Shaping a nanobody against an MGMT family protein

A phenylalanine sits on a helix of our target, an MGMT family protein from the TACK group of archaea, and a 120-residue nanobody gathers several side chains around its ring. A script makes swaps in that binder, and each trial is compared with the best design so far. All structures and binding effects here are computed, not measured.

The target, possibly one domain of a larger protein: MPLLVYQIKEGKIRRAKIEDYIEIVSAILQLIPEGRVSSYGSIAKALNVNPKLIGKIMKLNKHPIVYPCHRIIKSDGKIGGYSGPGGQKFKKMLLEFEGVKILKNDRVDLESFIDINDLCR

The starting binder: QVQLVESGGGLVQAGGSLRLSCAASGSSSSAYPMGWYRQAPGKQREVVATSYSTGSTNYADSVKGRFTISRDNDKNTVDLQMNNLKPEDTADYYCRALYIDSDGNFDDYWGQGTQVTVSS

The predicted pose of the binder on its target:
Amino acid sequence: MPLLVYQIKEGKIRRAKIEDYIEIVSAILQLIPEGRVSSYGSIAKALNVNPKLIGKIMKLNKHPIVYPCHRIIKSDGKIGGYSGPGGQKFKKMLLEFEGVKILKNDRVDLESFIDINDLCR
Amino acid sequence: QVQLVESGGGLVQAGGSLRLSCAASGSSSSAYPMGWYRQAPGKQREVVATSYSTGSTNYADSVKGRFTISRDNDKNTVDLQMNNLKPEDTADYYCRALYIDSDGNFDDYWGQGTQVTVSS
């Protein structure tokens, strides 16, 4: 079921646009504390969307300190890309700075992982 | 090149307080985040408190409510106020700063450390 948006002024329901998904994903990002990470797949499952849309939204994040997209990794545990300044190397440094353990082959220790669906319970 | 210098460590009785200070020199820009880490003998280094340039802060669960991180972006300093100290807070404390410029070049700096000993 696609995300629907209630337009208070119009009294109508419409399908979500990319801007609405950006808003919701940005709010979800703020739920991930320092020292923890989640995945594109976890967010995609929570919103019932394709993980590629989550990746697209992360590339559009203009405020990466406020909306910490560096805390989103690939489902296989690899750090993944970072469209913020400094690329994947800086993303790795931010995660380590926050206390996330990075294992060999740039895989994040599963102890640091949070499933977004568990936060919503 | 940036240099981080910690100060304020020492010996203190349990229940007491110390204030650690870290000054960054050699850069005209503010650090992206700054933080305090600690390493007790025989243990891995752990994050204690972090402060992003936007004012966002975070603390290890073991120090919440007792420690307060503060930073001055103009002076490029970050302080750690440690209250109600416990023997388990005994460790070497290290300042860390990550810098990134508009071109995407970044650097990771550590201070030399300052020893905190809390006696029972």
């Amino acid at each position: 079921m696609p995300l629907l948006v209630y337009q208070i002024k119009e009294g109508k329901i419409r399908r979500a646009k990319i801007e609405d998904y950006i808003e919701i994903v940005s709010a979800i990002l703020q739920l991930i504390p320092e020292g923890r990470v989640s995945s594109y797949g976890s967010i995609a499952k929570a919103l019932n969307v394709n993980p590629k849309l989550i990746g697209k939204i992360m590339k559009l994040n203009k405020h990466p300190i406020v909306y910490p997209c560096h805390r989103i990794i690939k489902s296989d545990g690899k750090i993944g890309g970072y469209s913020g300044p400094g690329g994947q190397k800086f993303k790795k440094m931010l995660l380590e700075f926050e206390g996330v353990k990075i294992l060999k082959n740039d895989r994040v220790d599963l102890e640091s992982f949070i499933d977004i669906n568990d936060l919503c319970r | 090149q940036v240099q981080l210098v910690e100060s304020g460590g020492g010996l203190v009785q349990a229940g007491g307080s110390l204030r650690l200070s870290c000054a960054a020199s050699g850069s005209s820009s503010s650090a992206y985040p700054m933080g305090w880490y600690r390493q007790a003998p025989g243990k891995q280094r752990e994050v204690v408190a972090t402060s992003y340039s936007t004012g966002s802060t975070n603390y290890a669960d073991s120090v919440k409510g007792r420690f307060t991180i503060s930073r001055d972006n103009d002076k490029n300093t970050v302080d750690l106020q440690m209250n109600n100290l416990k023997p388990e807070d005994t460790a070497d404390y290290y300042c860390r700063a990550l810098y990134i410029d508009s071109d995407g070049n970044f650097d990771d700096y550590w201070g030399q450390g300052t020893q905190v000993t809390v006696s029972s």

Numbering runs sequentially along each chain, with no antibody scheme. The phenylalanine is the target's F97, touched by the binder's P33, Y37, T50, R96 and L98. The binder's CDR3 loop lies along the target's helical K89, F90 and M93, while CDR2 faces the target's loop residues E34 and I65.

Is F106L, in CDR3, a gain or a loss for binding? Prediction: a loss. The binder's phenylalanine rests against the target's G86, K89, F90 and M93. Leucine keeps all but G86, and the binder's Y52 picks up contacts with the target's E34 and E98. Leucine may simply cover this patch less well. We keep F106.

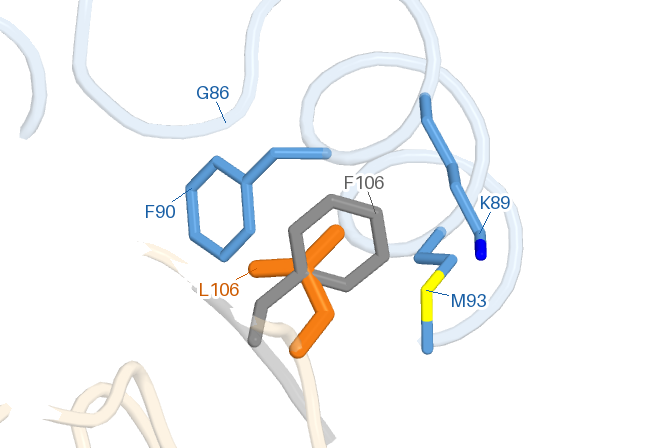
F106L beside the target's G86, K89, F90 and M93, with the old side chain gray, the new one orange and target residues blue. Each close-up shows one of several predicted models, with close polar atoms joined by dashes; only those that persist from model to model count as bonds in the text.

Is binding lower or higher after P33A, in CDR1? Prediction: higher. Alanine touches the target's F97 just as proline does, and now the binder's Y52 reaches that ring too. Removing the proline ring plausibly gives the tyrosine room to settle. P33A carries forward.

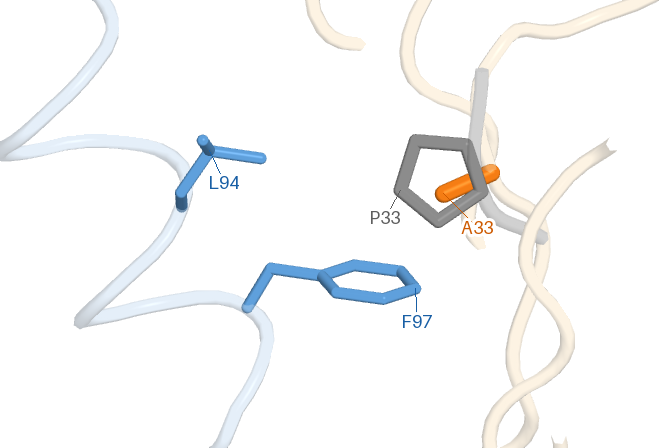
P33A with the target's L94 and F97.

Which way does affinity move with Y52I, in CDR2? Prediction: sharply downward. Tyrosine lies against the target's I65 and F97 and hydrogen-bonds to its E98. Isoleucine, shorter and without a hydroxyl, keeps only F97. The binder shifts, forming new hydrogen bonds through CDR2 but losing the hold of its Y37 on the target's F97. The tyrosine appears to help set the whole pose, and it stays.

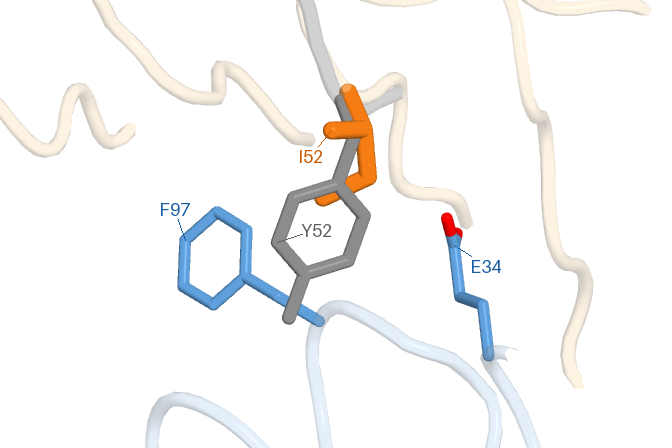
Y52I near the target's E34 and F97, with the old binder laid onto the new pose.

Is F106P bad news for binding? Prediction: no, it's good news. Proline meets the same target residues as phenylalanine, G86, K89, F90 and M93, while the binder's L98 gains the target's F90 and L94. Since leucine fares worse here, smaller size alone is an unlikely explanation. Proline restricts the backbone and may hold CDR3 in a shape that seats L98 better. F106P joins the best design so far.

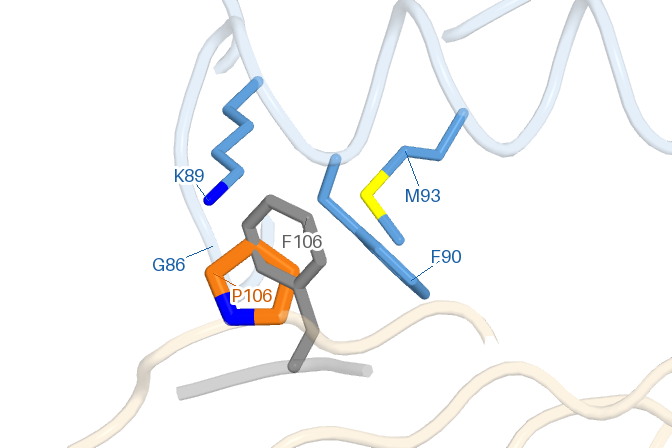
F106P with the target's G86, K89, F90 and M93.

Does I100L, also in CDR3, count as a gain or a loss? Prediction: seemingly a wash. Both side chains lean on the target's P85 and F90. They are equal in size and similarly greasy, and this spot seems indifferent to where they branch. We keep I100.

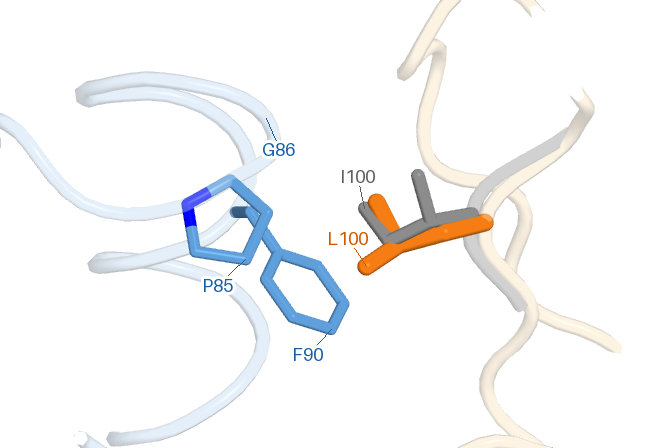
I100L with the target's P85, G86 and F90.

Does M34L, in CDR1, leave binding lower or higher? Prediction: essentially the same. Methionine and leucine both only graze the target's F97. This position usually points into a nanobody's core, which may explain the indifference. The binder retains M34.

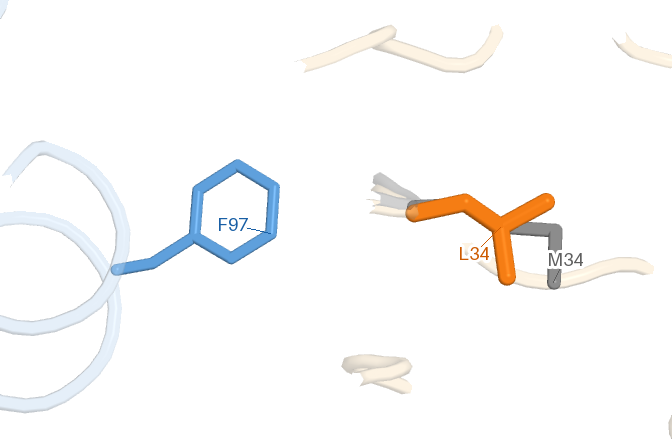
M34L near the target's F97.

Where does affinity go with T54V and S56V together, in CDR2? Prediction: upward. V54 keeps threonine's contact with the target's I65, and V56 reaches the target's I65 and V66, where serine has no lasting partner. Nonpolar valines are a natural match for these nonpolar neighbors. The binder's T50 and N58 also add contacts with the target's E34, including a hydrogen bond from N58, although its Y32 leaves the target's L94. Neither swap is tested alone, so the credit belongs to the pair. Both carry forward.

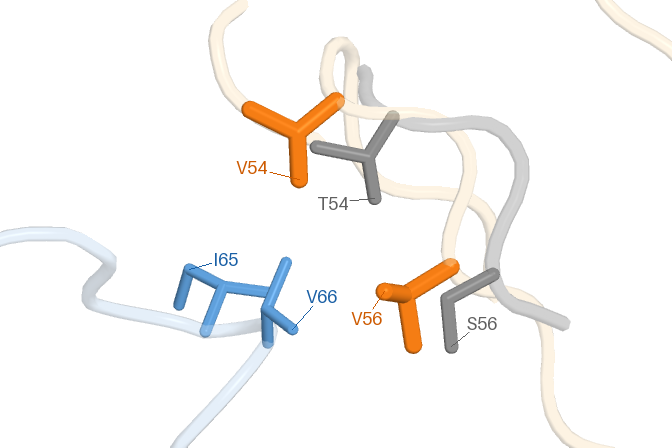
T54V and S56V with the target's I65 and V66.

Does L98F, in CDR3, spell trouble for binding? Prediction: yes, serious trouble. Phenylalanine touches the same target residues as leucine: F90, M93, L94 and F97. Around it, though, the binder's Y32, Y52 and P106 lose the target's P85, F97 and G86, respectively. The larger ring probably crowds a space that leucine already fills, and a new backbone hydrogen bond from the binder's G104 to the target's G86 does not make up for it. L98 stays.

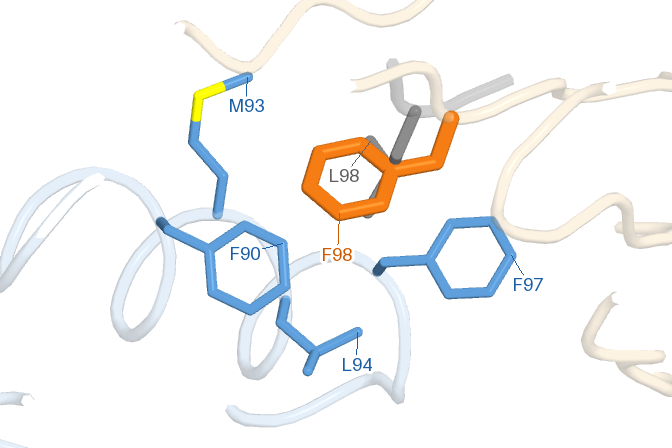
L98F among the target's F90, M93, L94 and F97.

Is pairing Y32H, in CDR1, with L98F a gain or a loss? Prediction: a large loss. Histidine keeps tyrosine's contacts with the target's I65 and F90 but misses P85. The binder's F98 keeps leucine's partners, and its P106 again leaves the target's G86. L98F does great damage alone, so we learn little about histidine, except that it offers no rescue. Neither swap is kept.

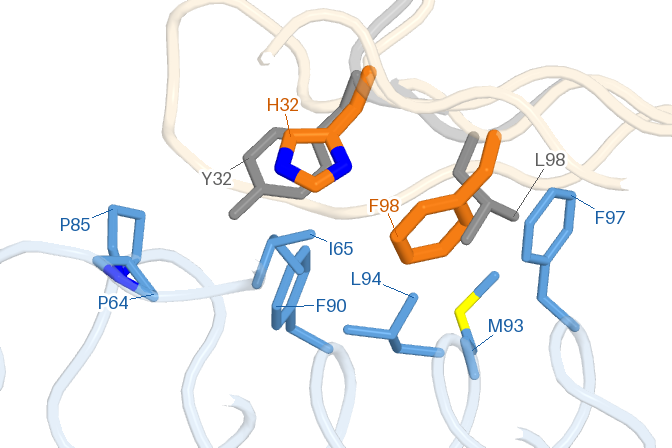
Y32H and L98F with target residues including I65, P85, F90, M93, L94 and F97.

Is binding weaker or stronger after Y52W? Prediction: weaker. Tryptophan preserves tyrosine's packing against the target's I65, L94 and F97. It still touches the target's E98, but hydrogen-bonds to the target's E34 instead. Taken with the isoleucine result, this suggests that the position wants both an aromatic ring and a hydroxyl placed to reach E98. We keep Y52.

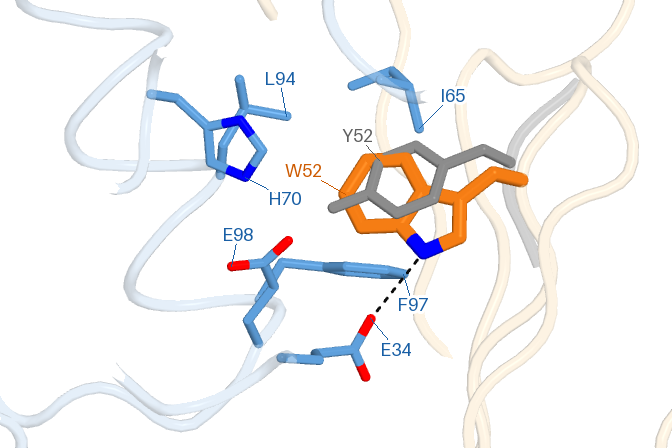
Y52W with the target's E34, I65, H70, L94, F97 and E98.

In which direction does G35Q, in CDR1, move affinity? Prediction: steeply downward. Glycine hardly meets the target's F97, whereas glutamine presses against it and hydrogen-bonds to its backbone. Meanwhile the binder's Y37 loses those very interactions. The new side chain seems to displace a better-placed partner, so glycine's empty space may be useful. G35 remains.

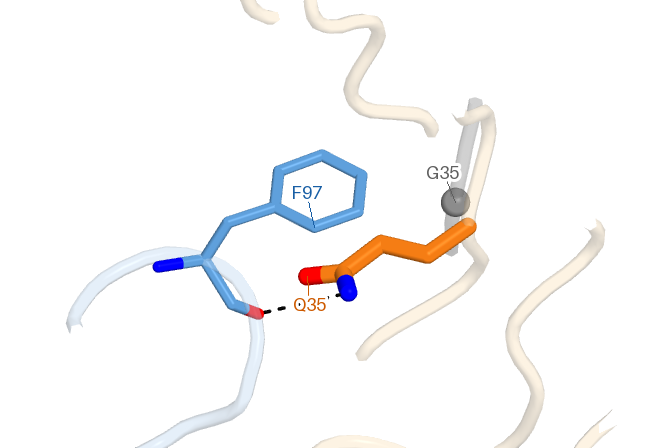
G35Q beside the target's F97.

Is A33G bad news for the binder? Prediction: neither good nor bad. Without alanine's methyl group, the position only brushes the target's F97, and the binder's Y52 adds packing against the target's E98. Leaving room may matter more here than touching the ring. A33 stays.

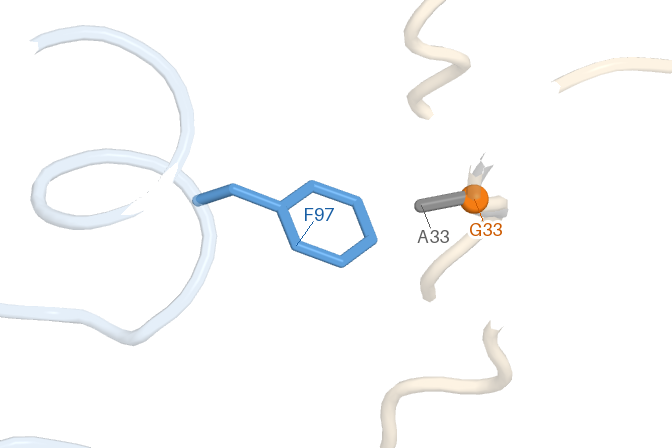
A33G near the target's F97.

Does A33M bring a gain or a loss? Prediction: a heavy loss. Methionine touches the target's F97 as alanine does, but the binder's Y52 loses the target's L94 and F97. This fits the idea that position 33 must be small, with proline somewhat intrusive and methionine much more so. We keep alanine.

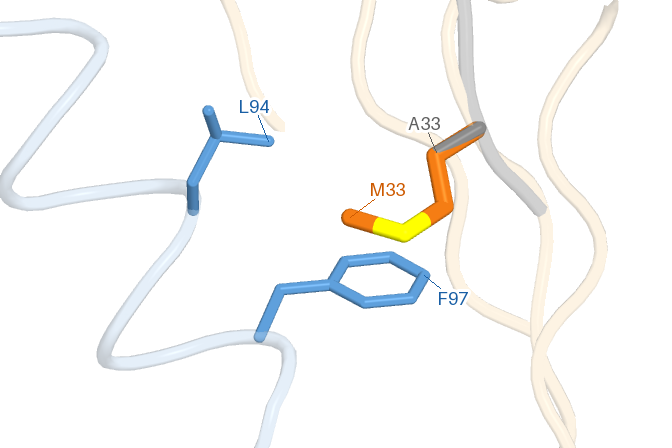
A33M with the target's L94 and F97.

Is binding lower or higher with G35Y and V54M together? Prediction: far lower. Beforehand, the binder's G35 skims the target's F97 and its V54 rests on the target's I65. Afterward, no reliable binding arrangement emerges, so there are no new contacts to interpret. The glutamine result makes bulk at position 35 a suspect, but the two swaps cannot be separated. Both are dropped.

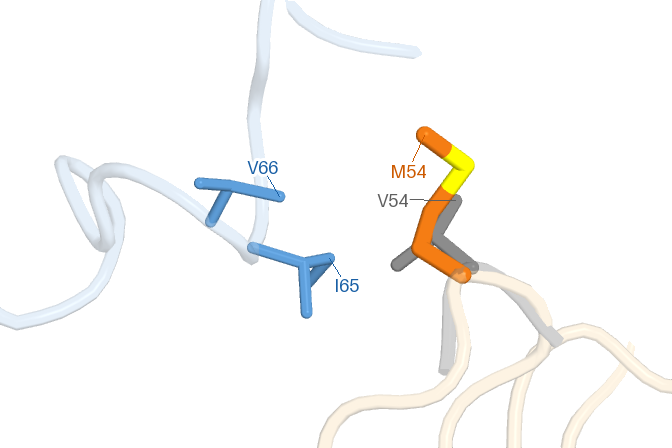
V54M near the target's I65 and V66, with the variant laid onto the earlier design's pose.

Which way does I100V take affinity? Prediction: nowhere; it stays about level. The shorter valine still reaches the target's P85 and F90. Elsewhere, the binder's Y32 gains the target's L94 and its P106 loses the target's G86. Any modest branched hydrophobic side chain seems to serve here, and I100 remains.

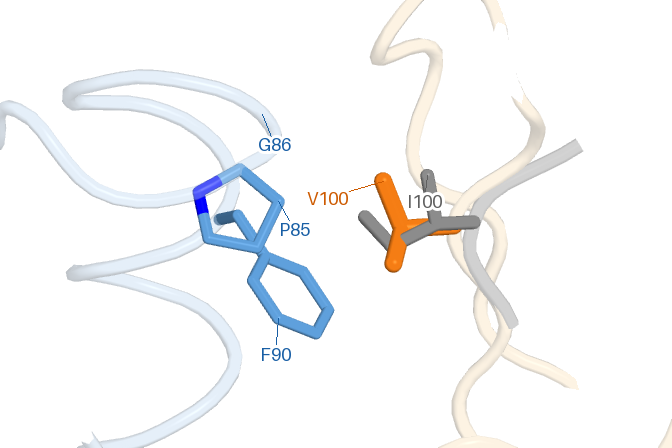
I100V with the target's P85, G86 and F90.

Is G104T, in CDR3, bad news for binding? Prediction: it makes little difference. Glycine only just touches the target's G86, and threonine makes no consistent contact. The binder's Y32 trades the target's P85 for L94. Position 104 appears too peripheral for this swap to matter, and we keep glycine.

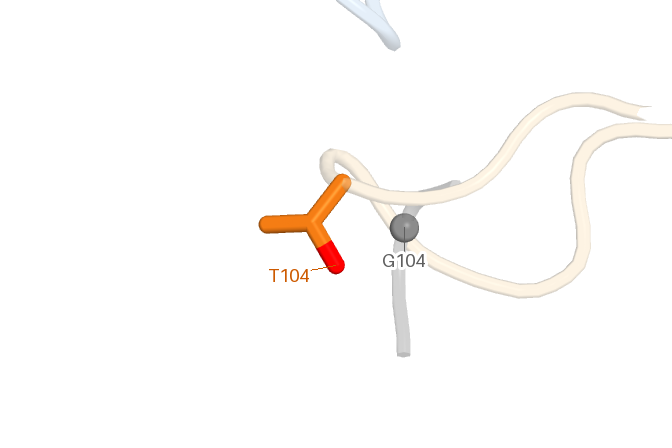
G104T, with no target residue close enough to be drawn.

The best design overall carries P33A, T54V, S56V and F106P. It is predicted to bind far better than the starting binder, with a confidently modelled interface.

Its sequence: QVQLVESGGGLVQAGGSLRLSCAASGSSSSAYAMGWYRQAPGKQREVVATSYSVGVTNYADSVKGRFTISRDNDKNTVDLQMNNLKPEDTADYYCRALYIDSDGNPDDYWGQGTQVTVSS

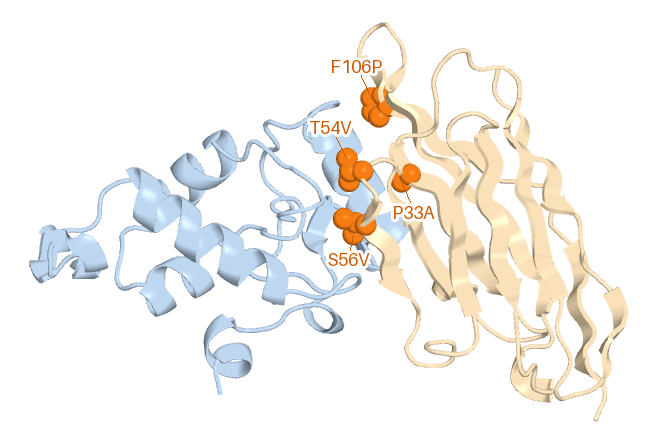
The whole final complex, with the target pale blue, the binder pale orange and the side chains that differ from the start as orange spheres.

So what does this target want? The predictions favor a close but uncrowded fit around its F97. On the binder, that means alanine or glycine at 33, glycine at 35, and Y37 free to hydrogen-bond to the target's backbone, with T50 and R96 also against the ring. They favor tyrosine at 52, which joins nonpolar packing to a hydrogen bond with the target's E98, and leucine at 98 against the target's F90, M93, L94 and F97.

Farther out, the predictions favor proline at binder position 106 and valines at 54 and 56, as a pair, against the target's I65 and V66, while the binder's T50 and N58 hydrogen-bond to the target's E34. Position 100 accepts isoleucine, leucine or valine, and the swaps tried at 34 and 104 matter little. The predictions argue against replacing the binder's Y52 and against adding bulk at 33, 35 or 98, where a larger side chain can touch the target yet cost its neighbors their contacts.